The target is the LTD domain-containing protein from Flavobacteriales bacterium.

Target sequence: MNKLYTLTLCIFSVIAFSSCEKCSTCTTTSEDPETFGTVITDEVCGSGRDYDDQIEIYNTANWDCVEND

Starting minibinder: DIIIILIIILIKLFIKKFRAERRAKKIEKKIKKFEEYIKEIEKNGGGGPEAEKQIKKAEKQLEFYKYLYYYLKRKIKEYEIKMIIIIIILLLN

All structures and binding effects here are computed predictions; none is measured.

Q: Our first reference is the starting binder. Its F34 rests on target D32 and P33, Y65 hydrogen-bonds to target D32, L68 lies against target Y58, and Y71 hydrogen-bonds to target Q54 and the D50 backbone. Could F34H, Y65A, L68F and Y71L cost it some grip?

A: Yes, the predicted grip loosens sharply. The mutant cannot be placed reliably on the target. Losing both tyrosines' hydrogen bonds may contribute, but no substitution can be singled out.

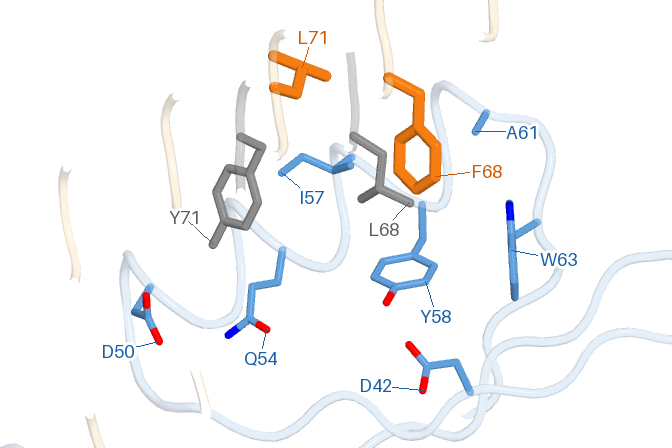
L68F and Y71L near target D50, Q54 and Y58, with old side chains gray, new ones orange and target residues blue. These views use one predicted model apiece and draw its polar contacts as dashes; some don't hold up in repeat predictions, and the text doesn't count them.

Q: Binder K16 pairs with target E21 and bonds to the S18 backbone, while binder E78 sits near target D50. Is binding increased, decreased or unchanged by K16R with E78K?

A: Increased, by prediction, and this mutant becomes the reference. The binder shifts, and R16 keeps the salt bridge, packs against target E21 and bonds to the S19 backbone. K78 finds no lasting partner, but removing an acid near target D50 plausibly relieves repulsion. Either substitution could be responsible.

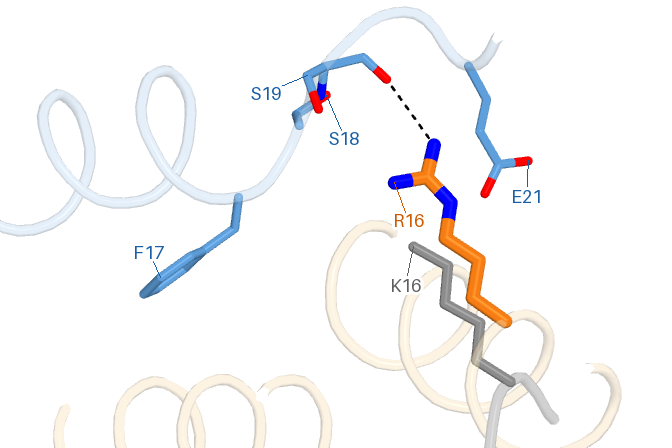
K16R beside target S18, S19 and E21.

Q: Binder Y71 hydrogen-bonds to target D50, binder I86 grazes target F17, and the binder's own Q54 has no stable contact. What should we expect from Q54Y, Y71F and I86V?

A: Likely impaired binding, so the reference stays. F71 still packs along the target helix but lacks the hydroxyl for hydrogen bonding, a plausible cause. Neither Y54 nor V86 engages the target.

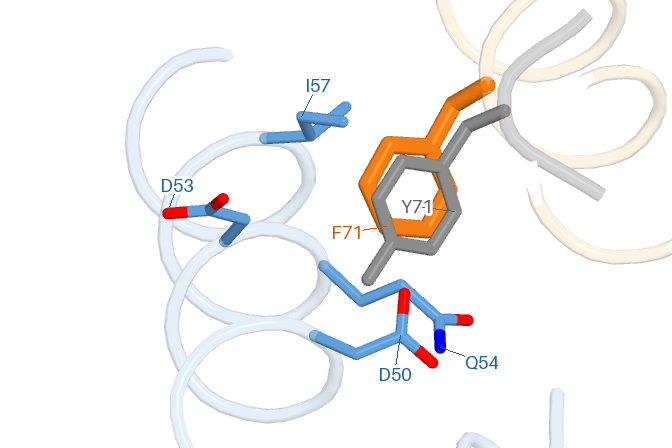
Y71F against target D50, D53, Q54 and I57.

Q: Binder K12 brushes target S18, binder I27 has no steady partner, and binder K75 forms a salt bridge with target D50 and bonds to the C45 backbone. Could K12E, I27A and K75L weaken the hold?

A: No, the modelled hold tightens, and we adopt all three. L75 packs against target D50 while binder K78 takes over the salt bridge, and binder Y71 moves its hydrogen bonding to target D53. That handover may cushion the loss of K75, but the gain has no clear source: A27 stays uninvolved, and E12 sits near a like charge, target E21.

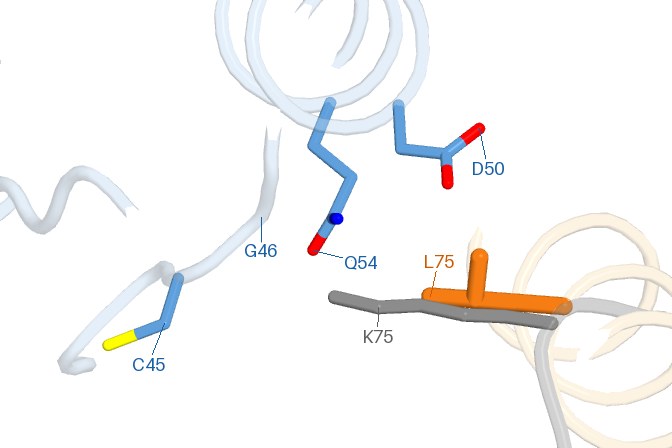
K75L near target C45, D50 and Q54.

Q: Binder L13 and I85 touch target F17, the former only lightly; binder K57 skims target E31, and L75 lies against target D50. How would you classify L13Y, K57L, L75K and I85M?

A: Essentially unchanged in predicted binding, and we keep the reference. Y13 packs against target F17 and bonds to its backbone, M85 loses contact, and L57 still only skims. K75 reclaims target D50 from binder K78, suggesting that these lysines are alternative partners for one acid.

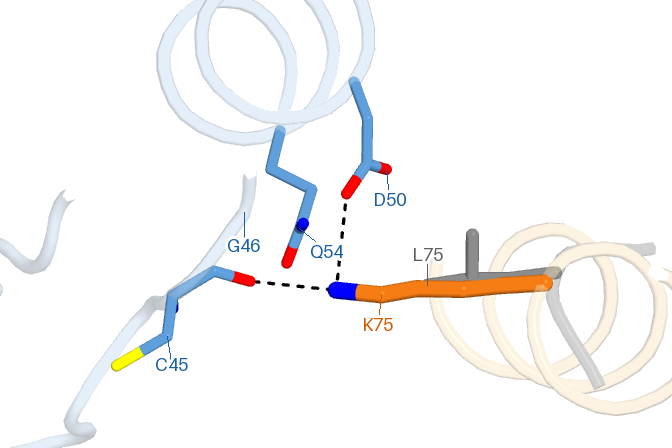
L75K near target C45, D50 and Q54.

Q: Binder I5 rests on target V14, and binder I85 and I86 on target F17. What is the expected outcome of I5G, I85T and I86L?

A: Likely comparable to the reference, which we retain. G5 loses its contact, while T85 and L86 still reach target F17. This hydrophobic patch seems undemanding about exact side chains.

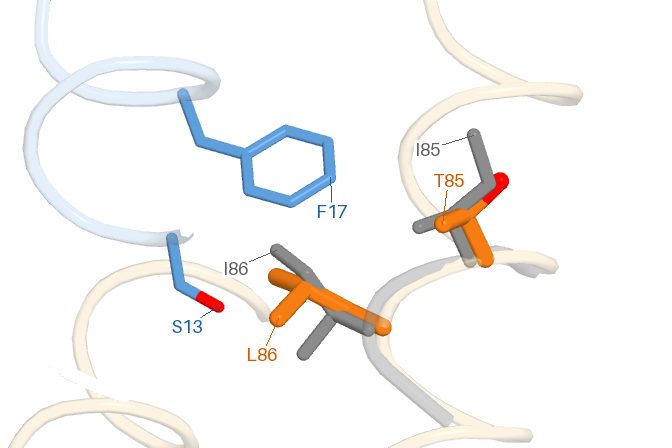
I85T and I86L beside target S13 and F17.

Q: Binder Y37 leans on target P33, and binder F64 nestles among target I57, Y58, A61 and W63. Could Y37I with F64L cost any grip?

A: Yes, a great deal in the prediction, so neither is kept. I37 still meets target P33, but L64 loses target I57 and Y58. Leucine probably fills this hydrophobic site less well than a phenyl ring.

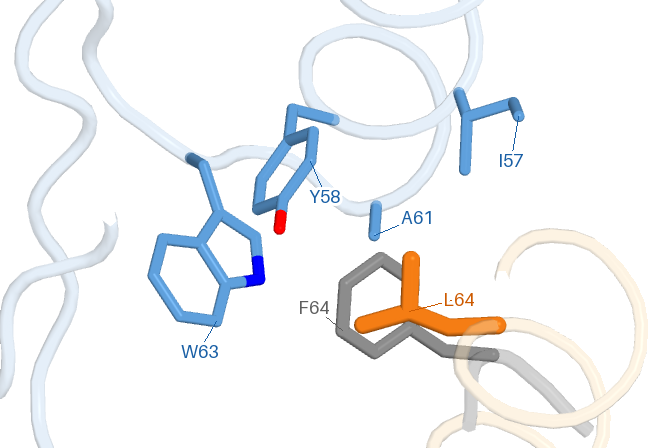
F64L among target I57, Y58, A61 and W63.

Q: Binder R19 and K30 form salt bridges with target E21 and D32, respectively. Binder F34 packs against target E31 and D32, and binder I85 against target F17. Does binding rise, fall or hold with R19E, K30P, F34V and I85S?

A: It is predicted to fall, and the reference stands. E19, P30 and S85 lose their contacts, and V34 only grazes target P33. The mutant surrenders positive charge against an acidic target, and proline may also disturb the first helix.

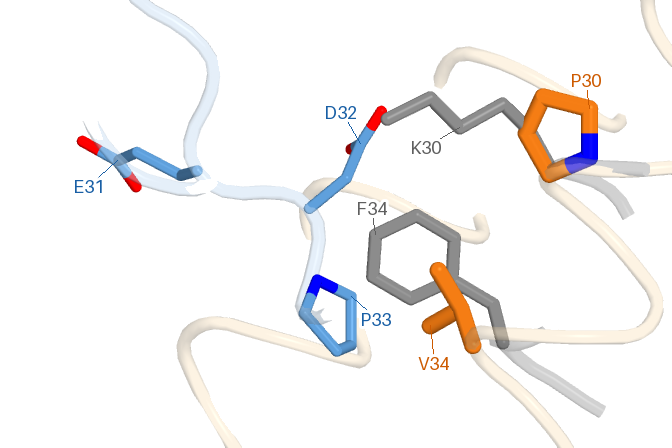
K30P and F34V near target E31, D32 and P33.

Q: Binder R23 hydrogen-bonds to target Q54 and Y58, binder K33 pairs with target D32 and E34, and F64 occupies its hydrophobic site. What do you expect of R23V, K33Q and F64W?

A: Likely severe impairment, and the mutant is dropped. No dependable bound arrangement emerges. Tryptophan may be too bulky here, though the lost polar contacts could matter as much.

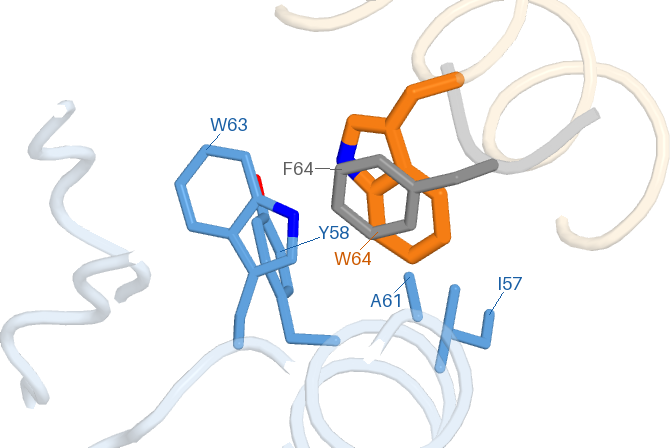
F64W with target I57, Y58, A61 and W63.

Q: Binder R19 pairs with target E21, binder Q61 rests on target E31, and binder Y65 brushes target I40 and W63. Could R19L, Q61Y and Y65F loosen the grip?

A: Yes, the computed grip is much looser, and we discard them. The binder repositions, with Y61 bonding to target T28 and packing against I40, and F65 meeting target W63. L19 loses its partner. The new contacts apparently cannot make up for the lost salt bridge and altered placement.

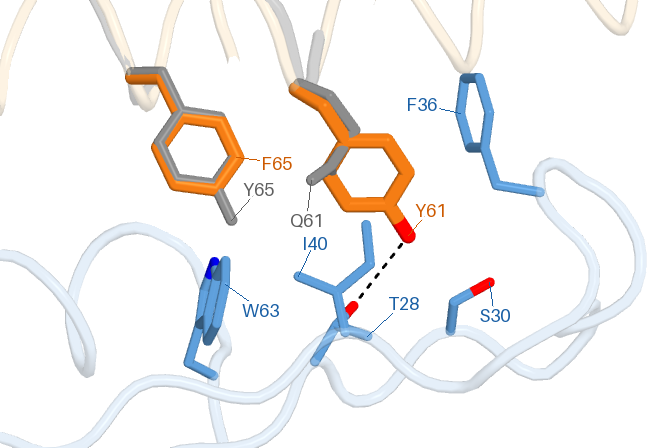
Q61Y and Y65F near target T28, I40 and W63, with the old binder overlaid on the new pose.

Q: Binder I5 packs against target V14, binder I15 has no regular contact, Y37 leans on target P33, and K57 skims target E31. Where would you class I5M, I15R, Y37E and K57Y?

A: Under increased predicted binding, making this our new reference. R15 adds a salt bridge to target E21, and Y57 lies across target E31 and D32, bonding to the E31 backbone. These look like the useful substitutions, since M5 only brushes target S13 and E37 puts an acid near target D32.

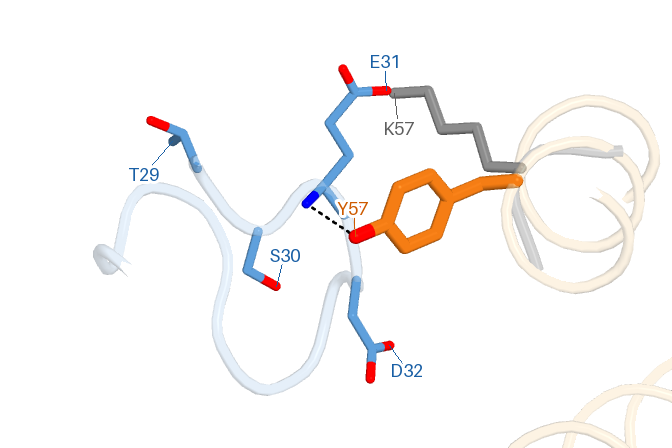
K57Y beside target E31 and D32, with the old binder overlaid on the new pose.

Q: Binder E37 now sits near the like charge of target D32, and binder K66 has no steady partner. What outcome do you expect from E37Y with K66T?

A: Likely comparable binding, so the reference stays. Y37 returns to target P33, binder Q54 loses that same contact, and T66 remains uninvolved. The exchange may simply balance out.

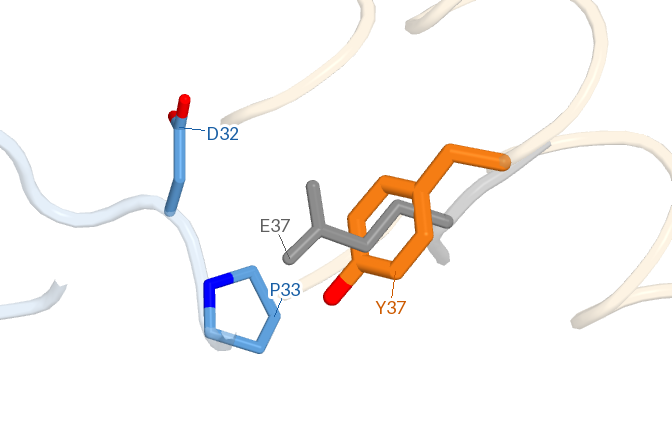
E37Y beside target D32 and P33.

Q: Binder R19 pairs with target E21, F64 fills its hydrophobic site, and binder L75 and K78 both meet target D50. Could R19S, F64L, L75D and K78R cost the binder its hold?

A: Yes, the predicted hold weakens greatly, and none is retained. R78 preserves its salt bridge, but S19 loses contact and L64 no longer reaches target A61. D75 bonds to target Q54 while bringing negative charge against D50. Several penalties probably accumulate.

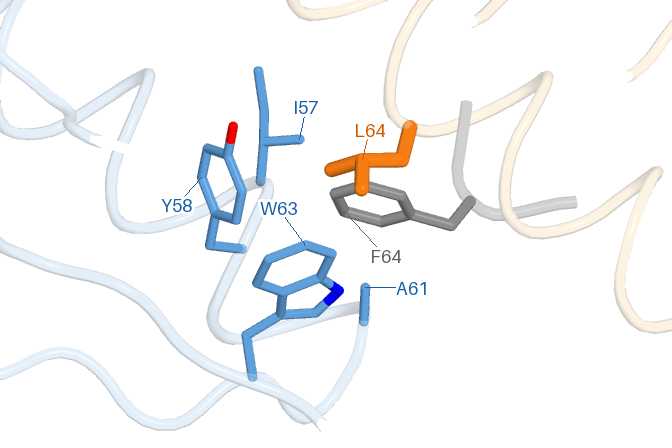
F64L among target I57, Y58, A61 and W63.

Q: Binder F18, K60 and M83 make no lasting target contacts. Do F18A, K60R and M83I increase binding, decrease it or leave it unchanged?

A: Predicted binding is about unchanged, and we keep the reference. The new side chains also stay clear of the target, which probably explains the tolerance.

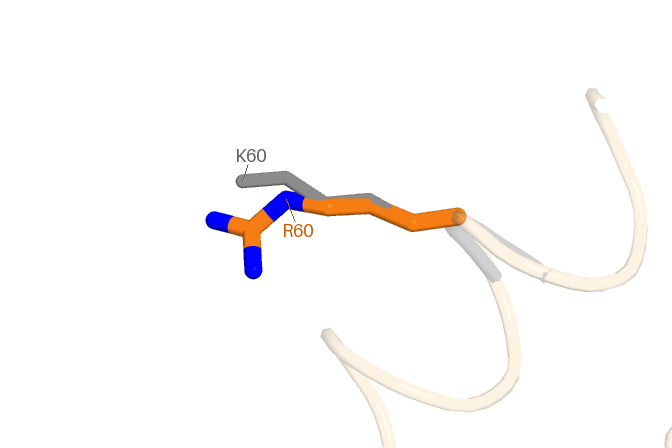
K60R, with the old binder overlaid on the new pose and no target residue close enough to draw.

Q: Binder E37 is still near target D32, and binder Y67 packs against target I57. What is the likely result of E37Y with Y67K?

A: Again, predicted binding resembles the reference, which remains. Y37 regains target P33, and K67 still touches target I57, presumably through its hydrocarbon stem. Position 67 seems not to need a ring.

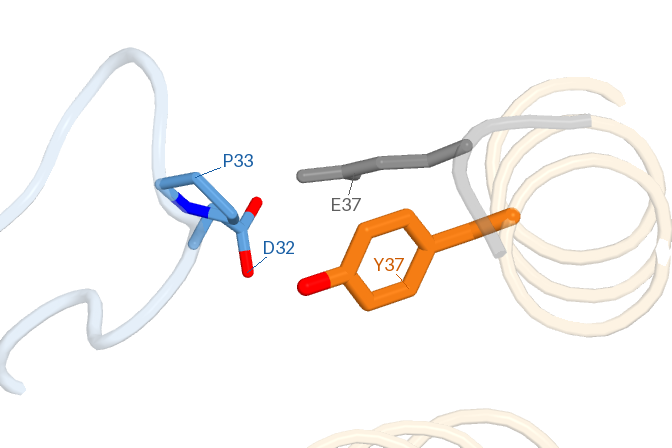
E37Y near target D32 and P33.

Q: Binder K33 forms a salt bridge with target D32, and F64 contacts target I57, Y58, A61 and W63. Could K33N with F64I reduce the grip?

A: Yes, the modelled grip drops steeply, and we reject the pair. N33 loses its partner, and I64 reaches only target A61. Every mutant replacing F64 fares much worse, suggesting a requirement for shape as well as hydrophobicity, although none changes F64 alone.

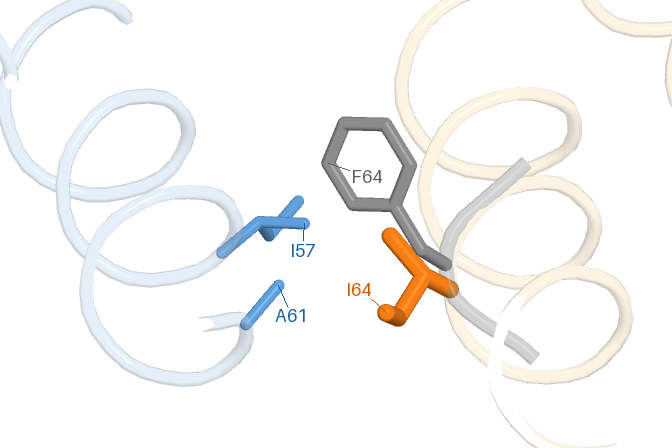
F64I near target I57 and A61, with the old binder overlaid on the new pose.

Q: Binder I9 rests on target F17, binder Y57 grips target E31 and D32, binder Y65 brushes target W63, and L75 meets target D50. How would you classify I9V, Y57L, Y65F and L75I?

A: Greatly decreased predicted binding, so the reference holds. V9 moves to target V14, F65 loses contact, and I75 packs against target D50 and Q54. L57 loses the backbone hydrogen bond and merely grazes target E31. That may contribute, but leucine there was tolerated earlier in place of lysine, so the other substitutions may share the blame.

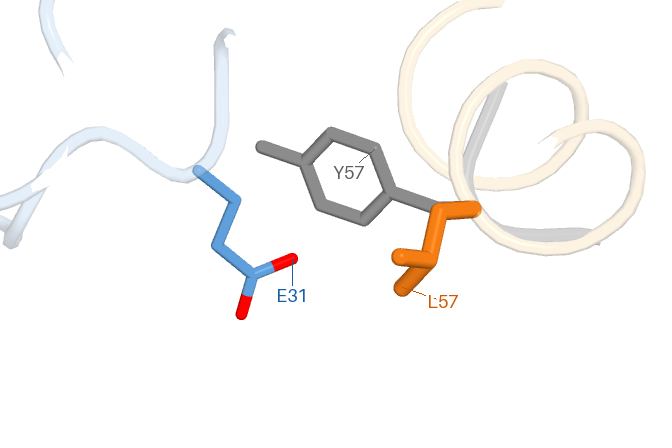
Y57L beside target E31, with the old binder overlaid on the new pose.

Q: Binder R19 pairs with target E21 and touches C45, while binder R23 hydrogen-bonds to target Q54 and Y58. What should we expect from R19Y with R23Y?

A: Likely much weaker binding, and the reference stays. In a shifted arrangement, Y19 hydrogen-bonds to target E21, and Y23 packs against target V44 and C45, bonding to the latter's backbone. Binder R16 also loses its salt bridge. Neutral rings seem poor replacements for arginines facing this acidic surface.

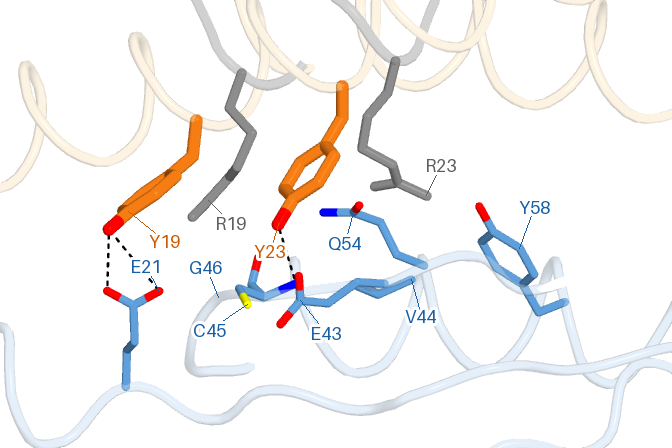
R19Y and R23Y near target E21, V44, C45, Q54 and Y58.

The best design carries I5M, K12E, I15R, K16R, I27A, Y37E, K57Y, K75L and E78K. It is predicted to bind far better than the start, with a confidently modelled interface.

Final sequence: DIIIMLIIILIELFRRKFRAERRAKKAEKKIKKFEEEIKEIEKNGGGGPEAEKQIKYAEKQLEFYKYLYYYLKRLIKKYEIKMIIIIIILLLN

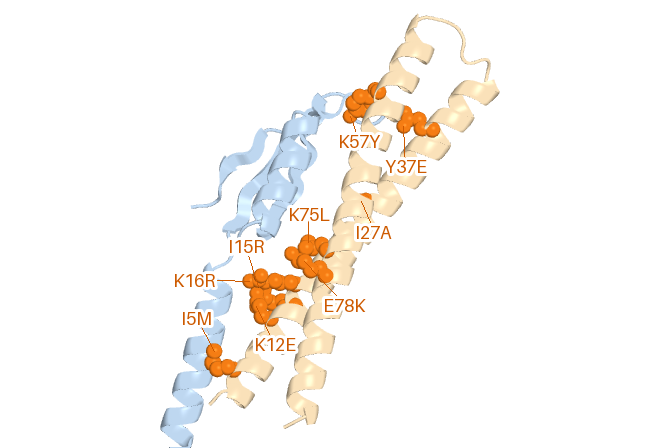
The final complex, with the target pale blue, the binder pale orange and side chains that differ from the start as orange spheres.

So what does this target want? Because the substitutions come in groups, individual roles remain inferences. On the binder's first helix, the predictions favor arginines at 15, 16 and 19 around target E21, R23 to hydrogen-bond with target Q54 and Y58, and K33 facing target D32.

On the second helix, they favor F64 among target I57, Y58, A61 and W63, with L68 alongside. They also favor Y57 against the target's E31 and D32 loop, Y71 with its hydroxyl toward target D53, and a lysine at 75 or 78 for target D50. Binder positions 5, 37, 67, 85 and 86 appear more forgiving.

The predictions argue against resizing F64, replacing R19 or R23, and placing acids beside target D50. Removing the hydroxyl of Y65 or Y71 also accompanies weaker predicted binding each time, although the final contacts do not explain this for Y65.